# Redesigning a minibinder against a DinB superfamily protein

The target is a DinB superfamily protein, or possibly one domain of it.

Target sequence: MTGADFKADLHTYLQDARDVLVWKLEGLSEYDIRRPLTPTGTNLLGLVKHLAGAEAWYFGAAFGRPFDGAPRLWFTGDTEPNGDLWARADETREELVGVYQRIRTHSDETIAALPLDAVGRLPVDPPKEITLHRVLTHMVAETQRHAGHADIVRELVDGATGQRVNGANMAPGDAEAWAEHRDRVERAAGEAGRRGR

Starting binder: GDEEWEKEKKEMEEKLKKMEERAKKEKDPKEKAFLESALKYYKILFDARFGPDSKKLTDTQRKYLQSVLDMFKKAFERQ

The predicted pose of the binder on its target:
């Protein structure tokens, strides 16, 4: 296998994760894509906004190709701490998803142009050198981790699981079957907890 | 207040000019590319902090943007 083969593999995994993130928004209302589903505010559209900023930072800034086609501050967390983790009411779904798609294209130009051992540098204190290989590995891991968060958040919103017509990790079942399964899981957890005290 | 904001803006403008001159004078192509990239991000942050829309910032947002702007400034000064 060559360096070009390794790069193509990493890029394929990145593309798969990126697509899941966008797909998890489909069919949901403006409220449901934004509302917090955990005590720390985890939400679907915020995951997309955050990953757009991460891509602009790691593939753009680190390699001397700053992305300037977005609301300017996403790459630094917006105008406030954690501001990249949620969408303001005036930030539309179309805008955020559109920017993410343009950033993906911009990142892919960087990936195509550089070998895996190309060295970039993040403008932080102290400056951090990082190879394209390390950036790709990091972004695959981060994007897939957030795709997993999106899977759980989407299920909490409307019960939909992550699979399309031909891809599920779970046995088929209707809402009643899943409720019965959940009850069995709860009963087992309760029993185990009583045995442990 | 307005006087503190104007003083900070003027100080940062002078630093921005020095950063631009350093990037222009840099002879090492890799270091020059790094400085030019960092400079683009610094200009974006500077405009957010001090530009026409800065009147809309809350005190919390202003302090946050200043802290990020300082981080980029320090990266420039470490050379």
């Amino acid at each position: 296998m060559t360096g070009a083969d390794f790069k193509a593999d990493l890029h394929t995994y990145l593309q798969d994760a990126r697509d899941v993130l966008v797909w998890k928004l489909e069919g949901l209302s403006e409220y449901d894509i934004r509302r917090p589903l955990t005590p720390t505010g985890t939400n679907l559209l915020g995951l997309v906004k955050h990953l757009a900023g991460a891509e602009a930072w790691y593939f753009g800034a680190a390699f001397g190709r700053p992305f300037d086609g977005a609301p300017r501050l996403w790459f630094t967390g917006d105008t406030e701490p954690n501001g990249d983790l949620w969408a303001r009411a005036d930030e539309t779904r179309e805008e955020l998803v559109g920017v993410y798609q343009r950033i993906r294209t911009h990142s892919d130009e960087t990936i195509a142009a550089l070998p895996l051992d190309a060295v970039g540098r993040l403008p932080v204190d102290p400056p951090k050198e990082i190879t394209l290989h390390r950036v790709l590995t990091h972004m695959v891991a981060e994007t897939q981790r957030h795709a997993g968060h999106a899977d759980i958040v989407r299920e909490l919103v409307d019960g939909a699981t992550g699979q399309r017509v031909n891809g599920a990790n779970m046995a088929p079942g209707d809402a009643e079957a899943w409720a019965e399964h959940r009850d069995r899981v709860e009963r087992a957890a309760g029993e185990a907890g009583r045995r442990g005290r | 207040g307005d006087e503190e904001w104007e003083k900070e803006k003027k100080e940062m403008e002078e630093k921005l000019k020095k950063m631009e001159e350093r990037a222009k004078k840099e002879k090492d192509p890799k270091e020059k590319a790094f400085l030019e990239s960092a400079l683009k991000y610094y200009k974006i942050l500077f405009d957010a902090r001090f530009g026409p829309d800065s009147k809309k910032l809350t005190d919390t947002q202003r302090k946050y943007l200043q802290s990020v702007l300082d981080m980029f400034k320090k990266a420039f000064e470490r050379q």

All structures and changes in binding described here are predicted, not measured.

Trial 1. The binder receives Glu31→Asp and Val68→Lys. Glu31 forms a salt bridge with target Arg121, and Val68 rests against target Thr76. I'd call the pair a big winner for predicted binding, and it becomes the baseline. Asp31 keeps the bridge, while Lys68 only grazes Thr76. Binder Arg78 gains packing against target Asp125 and Pro127, and binder Gln79 hydrogen-bonds to Arg121. The binder may be seating better, though neither replacement can be credited alone.

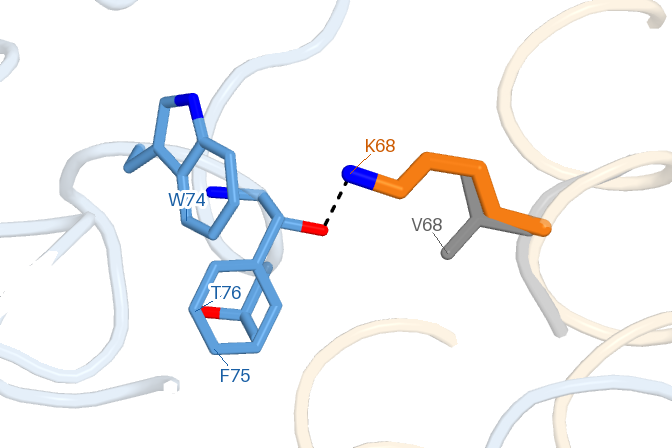
Val68→Lys beside target Trp74, Phe75 and Thr76, with the old side chain gray, the new one orange and target residues blue. In every panel, a dashed line is a polar contact in that particular model; some don't hold up in repeat predictions, and the text doesn't count them.

Trial 2. Next come Tyr64→Trp and Arg78→Trp. Tyr64 lies along the target's Thr79–Pro81 loop; Arg78 covers target Asp125–Pro127 and pairs with Asp125. The predicted effect on affinity is detrimental. Trp64 retains its packing and hydrogen-bonds to the backbone of target Asp78. Trp78 touches target Arg121 and Pro127 but cannot form a salt bridge, although binder Lys74 takes that over. Binder Gln61 and Gln79 lose their hydrogen bonds, suggesting that the bulky rings disturb the fit.

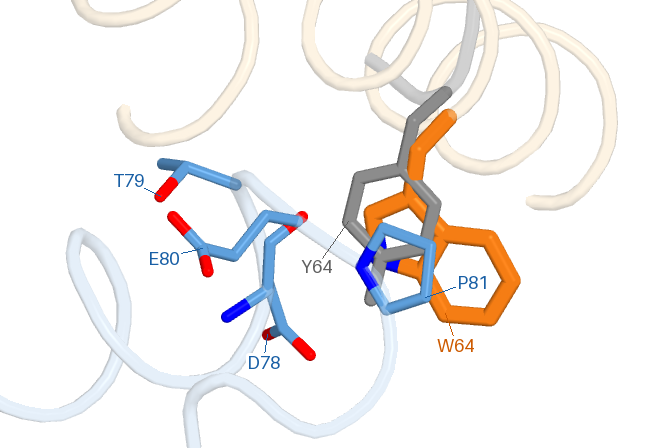
Tyr64→Trp beside target Asp78, Thr79, Glu80 and Pro81.

Trial 3. Asp31→Leu and Lys40→Glu change residues that form salt bridges with target Arg121 and Asp68, respectively; Lys40 also touches target Pro66. The variant's predicted hold is far weaker. No reliable bound arrangement emerges, but the chemistry offers a likely cause: leucine cannot pair with arginine, and glutamate would repel Asp68.

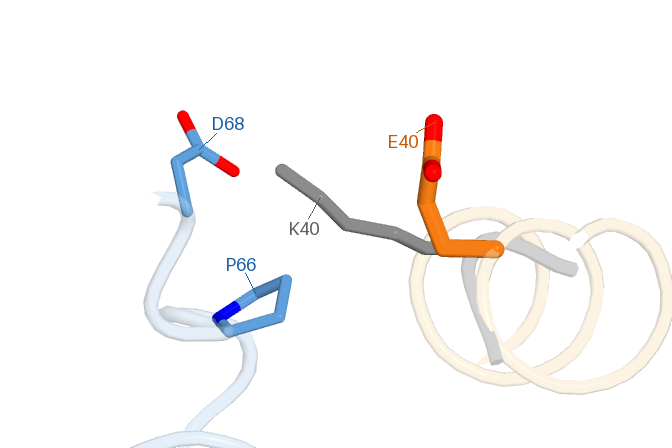
Lys40→Glu near target Pro66 and Asp68, with the variant superimposed on the earlier design's pose.

Trial 4. The replacements are Gln61→Glu and Ala75→Asn. Gln61 contacts and hydrogen-bonds to target Thr79, while Ala75 sits against target Pro123 and Val124. I'd call this a loser for predicted binding. Glu61 keeps the Thr79 contacts and pairs with target Arg88, but brings negative charge close to target Glu80. Asn75 bonds to the Pro123 backbone and loses Val124. Repulsion and lost nonpolar contact may outweigh the new bonds.

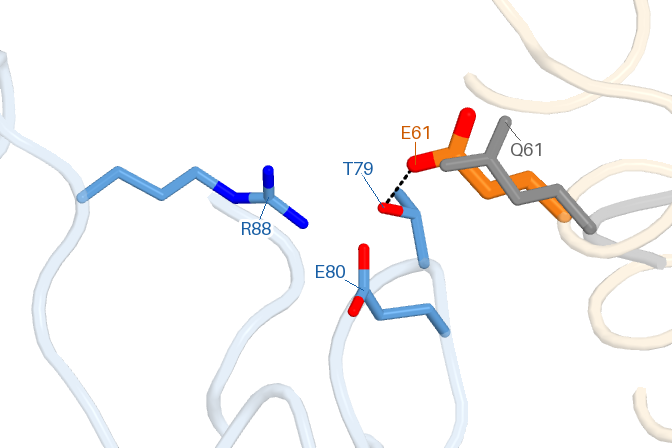
Gln61→Glu among target Thr79, Glu80 and Arg88.

Trial 5. Tyr64→Phe alters the ring on target Thr79–Pro81, and Gln79→Arg changes the binder's last residue, which hydrogen-bonds to target Arg121. The expected effect on affinity is unfavorable. Phe64 preserves the packing and adds target Asp78, whereas Arg79 hardly reaches Arg121. I suspect the cost lies in trading a hydrogen bond for neighboring positive charges, although the missing tyrosine hydroxyl could contribute.

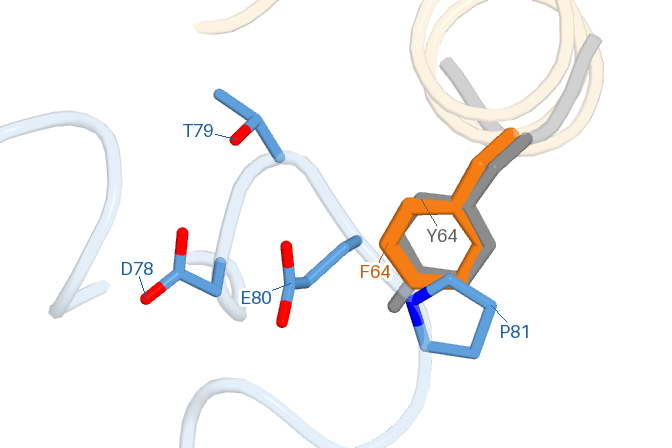
Tyr64→Phe against target Asp78, Thr79, Glu80 and Pro81.

Trial 6. Ser37→Tyr and Lys40→His change two residues touching target Pro66. Ser37 also hydrogen-bonds to the backbone of target Ala61, and Lys40 pairs with target Asp68. The modelled hold is weaker. Tyr37 keeps the backbone bond and spreads over target Ala61, Gly64, Pro66 and Pro123. His40 stays on Pro66 without the salt bridge, a plausible cost that fits trial 3.

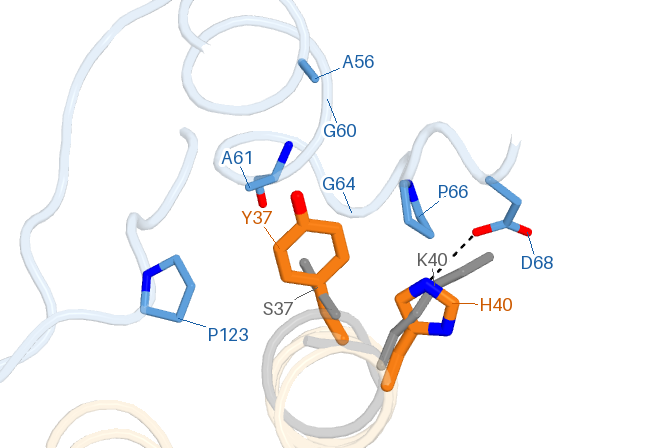
Ser37→Tyr and Lys40→His near target Ala61, Gly64, Pro66, Asp68 and Pro123.

Trial 7. Here we have Phe34→Gln and Lys68→Gln. Phe34 lies on target Arg121, Pro123 and Pro127, while Lys68 skims target Thr76. I'd call these heavy losers, taken together, for predicted binding. The variant has no dependable docked structure. Losing a ring well suited to proline faces seems the likelier cause, but the replacements are not tested separately.

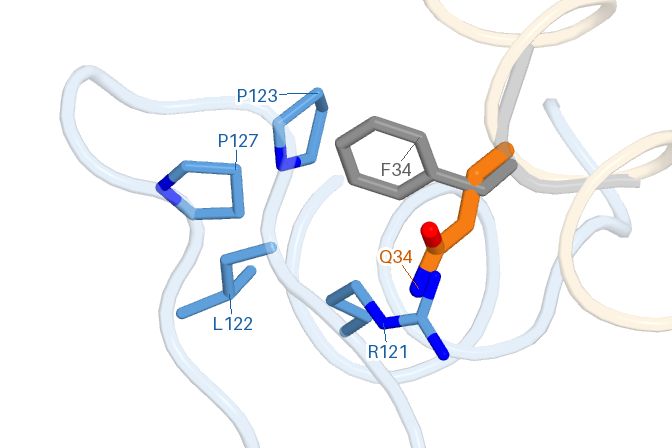
Phe34→Gln near target Arg121, Pro123 and Pro127, with the variant superimposed on the earlier design's pose.

Trial 8. Ala38→Gln changes a residue just brushing target Pro123, and Lys56→Asp a loop residue without steady target contact. The computed effect on affinity is strongly detrimental. Gln38 packs against Pro123, and Asp56 still has no lasting partner. Binder Tyr41 shifts from target Thr76 to Trp74, and binder Met71 loses target Val124. Glutamine may be wedging the surfaces apart, though the contacts leave so large a loss poorly explained.

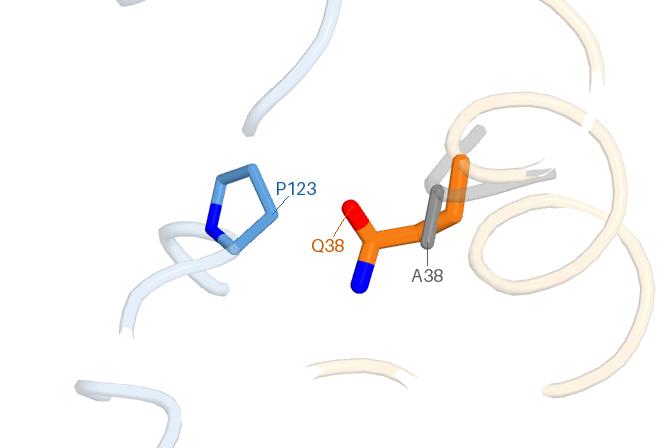
Ala38→Gln next to target Pro123.

Trial 9. The pair is Ser37→Val and Leu45→Val. Ser37 bonds to the target's Ala61 backbone and touches its Pro66; Leu45 leans on target Thr76. The predicted hold is stronger, making this the baseline. Val37 gives up the hydrogen bond but packs against target Ala61, Gly64 and Pro66, while Val45 scarcely touches Thr76. Binder Thr60 reaches target Pro81, and binder Tyr64 bonds to target Asp78. Compact nonpolar side chains may let the surfaces settle together.

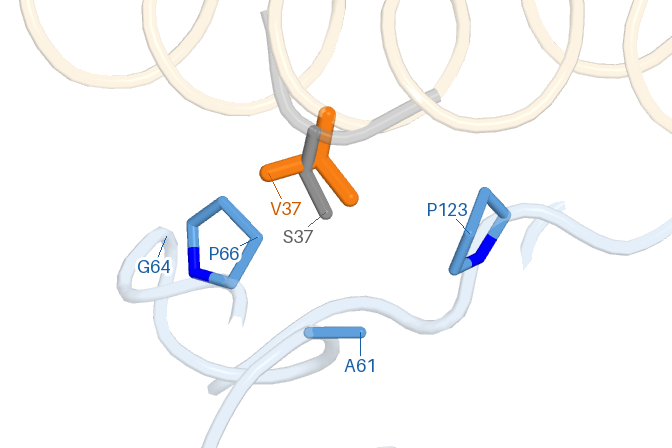
Ser37→Val beside target Ala61, Gly64, Pro66 and Pro123.

Trial 10. Ile44→Gln and Val45→Leu change neighbors at target Thr76, which Ile44 packs against and Val45 grazes. I'd call this a big loser for predicted binding. Gln44 keeps the contact, while Leu45 only brushes target Trp74 and Gly77. Binder Ala48 gains Gly77, but binder Tyr41, Thr60 and Gln61 lose target Ala61, Pro81 and Glu80, respectively. The longer leucine may displace the loop, although earlier baselines accommodated it.

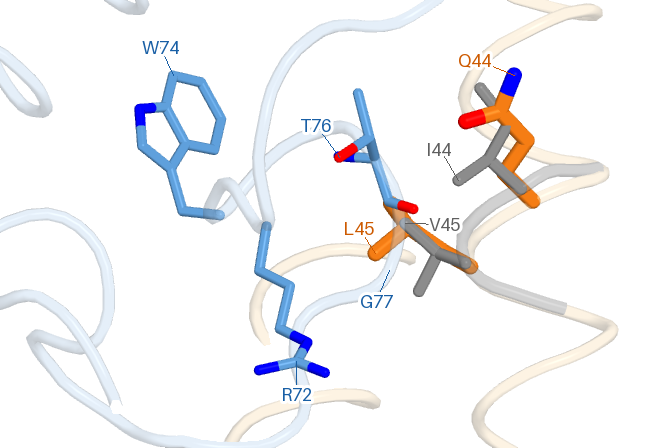
Ile44→Gln and Val45→Leu near target Arg72, Trp74, Thr76 and Gly77.

Trial 11. Ala33→Gly and Arg78→Tyr follow. Ala33 makes marginal contact with target Gly64; Arg78 covers target Asp125–Pro127 and bridges to Asp125. Essentially no effect on affinity is expected, and the baseline stays. Gly33 has no steady contact, and Tyr78 keeps both prolines while losing Asp125. Ring packing, or binder Gln61's new hydrogen bond to target Glu80, may compensate, so that salt bridge looks dispensable.

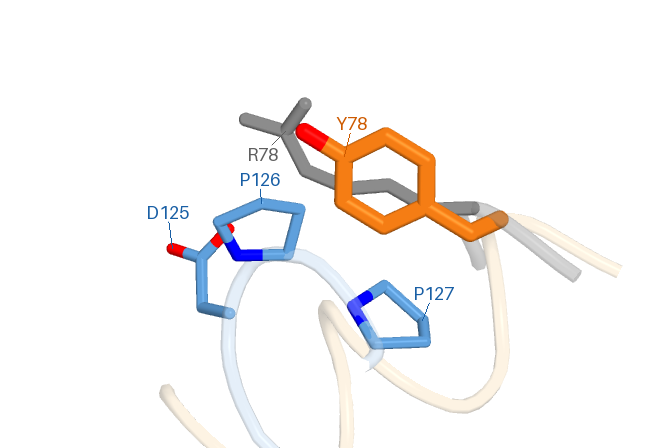
Arg78→Tyr beside target Asp125, Pro126 and Pro127.

Trial 12. Ile44→Gln is now paired with Lys68→Arg. In this baseline, Ile44 packs against target Thr76, and Lys68 hydrogen-bonds to its backbone. The modelled hold is stronger, and both replacements are carried forward. Gln44 stays on Thr76, binder Ala48 gains target Gly77, and Arg68 moves onto target Trp74. An arginine against an aromatic ring is often favorable and may offset the lost hydrogen bonds of binder residues 68 and 64. Glutamine's tolerance here also casts suspicion on Leu45 in trial 10.

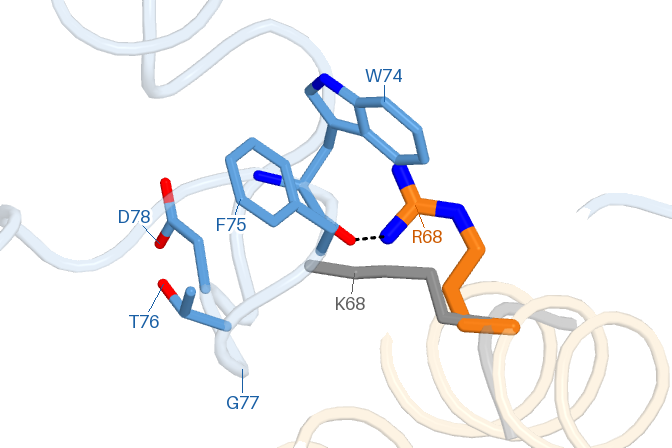
Lys68→Arg beside the target loop from Trp74 to Asp78.

Trial 13. The replacements are Tyr41→Phe and Ala48→Val. Tyr41 contacts target Trp57, Ala61, Phe75 and Thr76, and Ala48 meets target Gly77. I'd call the pair about neutral for predicted binding, so it is not kept. Phe41 exchanges Thr76 for target Pro66 and Pro123, while Val48 stays on Gly77. The ring at 41 probably matters more than its hydroxyl.

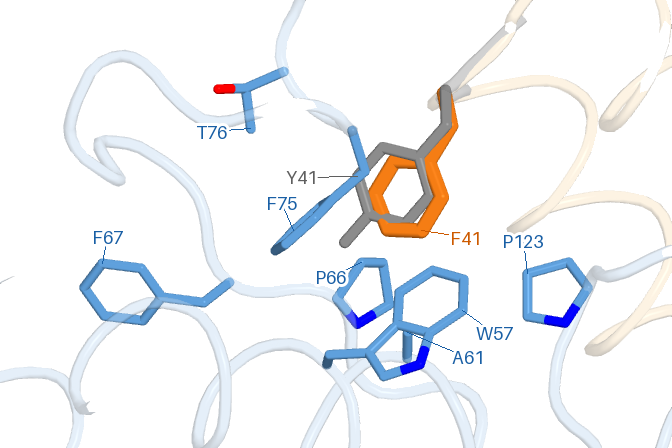
Tyr41→Phe among target Trp57, Ala61, Pro66, Phe75, Thr76 and Pro123.

Trial 14. Val37→Pro changes the residue on target Ala61, Gly64 and Pro66, and Phe72→His the ring on target Trp57, Phe75 and Pro123. The predicted effect on affinity is severely detrimental. Pro37 retains only Pro66, and His72 only Trp57. Proline probably distorts the binder's second helix, and polar histidine seems poorly suited to this hydrophobic patch.

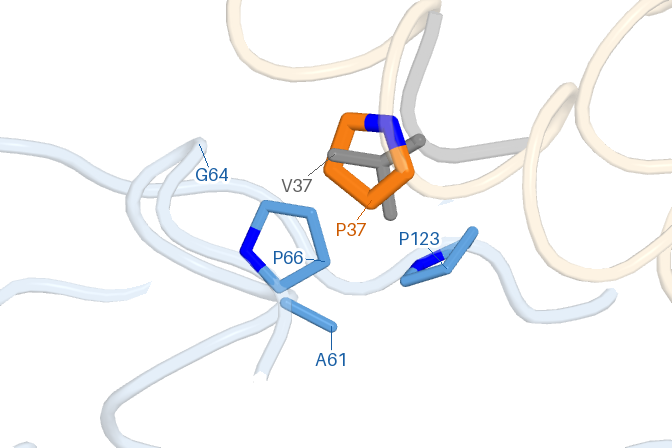
Val37→Pro near target Ala61, Gly64, Pro66 and Pro123.

Trial 15. Val45→Tyr and Phe72→Tyr are tried together. Val45 lightly touches target Phe75 and Gly77; Phe72 packs against target Trp57, Phe75 and Pro123. The computed hold is much weaker. Tyr45 merely skims Phe75, and Tyr72 keeps Trp57 but trades its other partners for target Trp74. Binder Gln44 and Gln61 lose their packing on target Thr76 and Thr79. Extra bulk at 45 or a hydroxyl at 72 could each upset the fit.

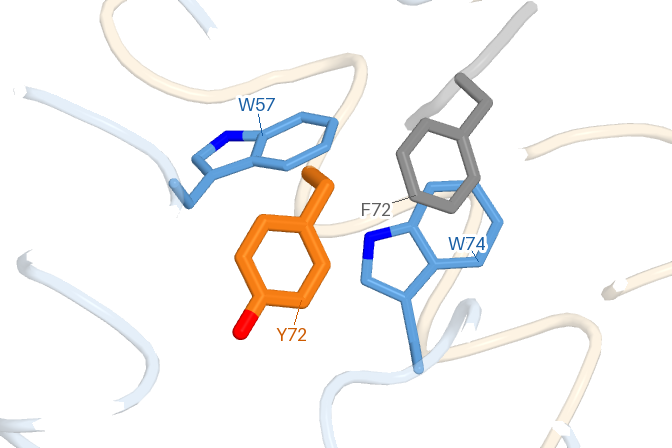
Phe72→Tyr beside target Trp57 and Trp74, with the previous binder superimposed on the new pose.

The best design is that of trial 12, predicted to bind far better than the start. It carries Glu31→Asp, Ser37→Val, Ile44→Gln, Leu45→Val and Val68→Arg.

Final binder: GDEEWEKEKKEMEEKLKKMEERAKKEKDPKDKAFLEVALKYYKQVFDARFGPDSKKLTDTQRKYLQSRLDMFKKAFERQ

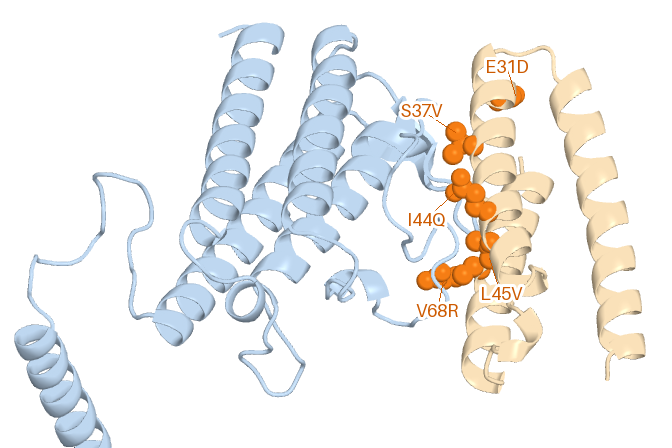
The final complex, with the target pale blue, the binder pale orange and side chains that differ from the start as orange spheres.

For this target, the predictions favor an aromatic core on the binder's second and third helices: Phe34 on the target's Arg121 and nearby prolines, with Phe72 and either Tyr or Phe at 41 on its Trp57 and Phe75. Around these, they favor compact side chains at binder positions 37, 38, 45 and 75, and Tyr64 with uncharged Gln61 along the target's Thr79–Pro81 loop.

The preferred polar partners are binder Lys40 for target Asp68, binder Arg68 for target Trp74, and binder Gln79 for target Arg121. Binder position 78 takes Arg or Tyr over the target's Pro126 and Pro127. Asp31 is retained, though its salt bridge is not among the final contacts.

The predictions discourage like charges facing target Asp68, Glu80 or Arg121, polar replacements for binder Phe34 or Phe72, proline at 37 and bulk at 45. Because replacements always come in pairs, each single-position preference remains an inference.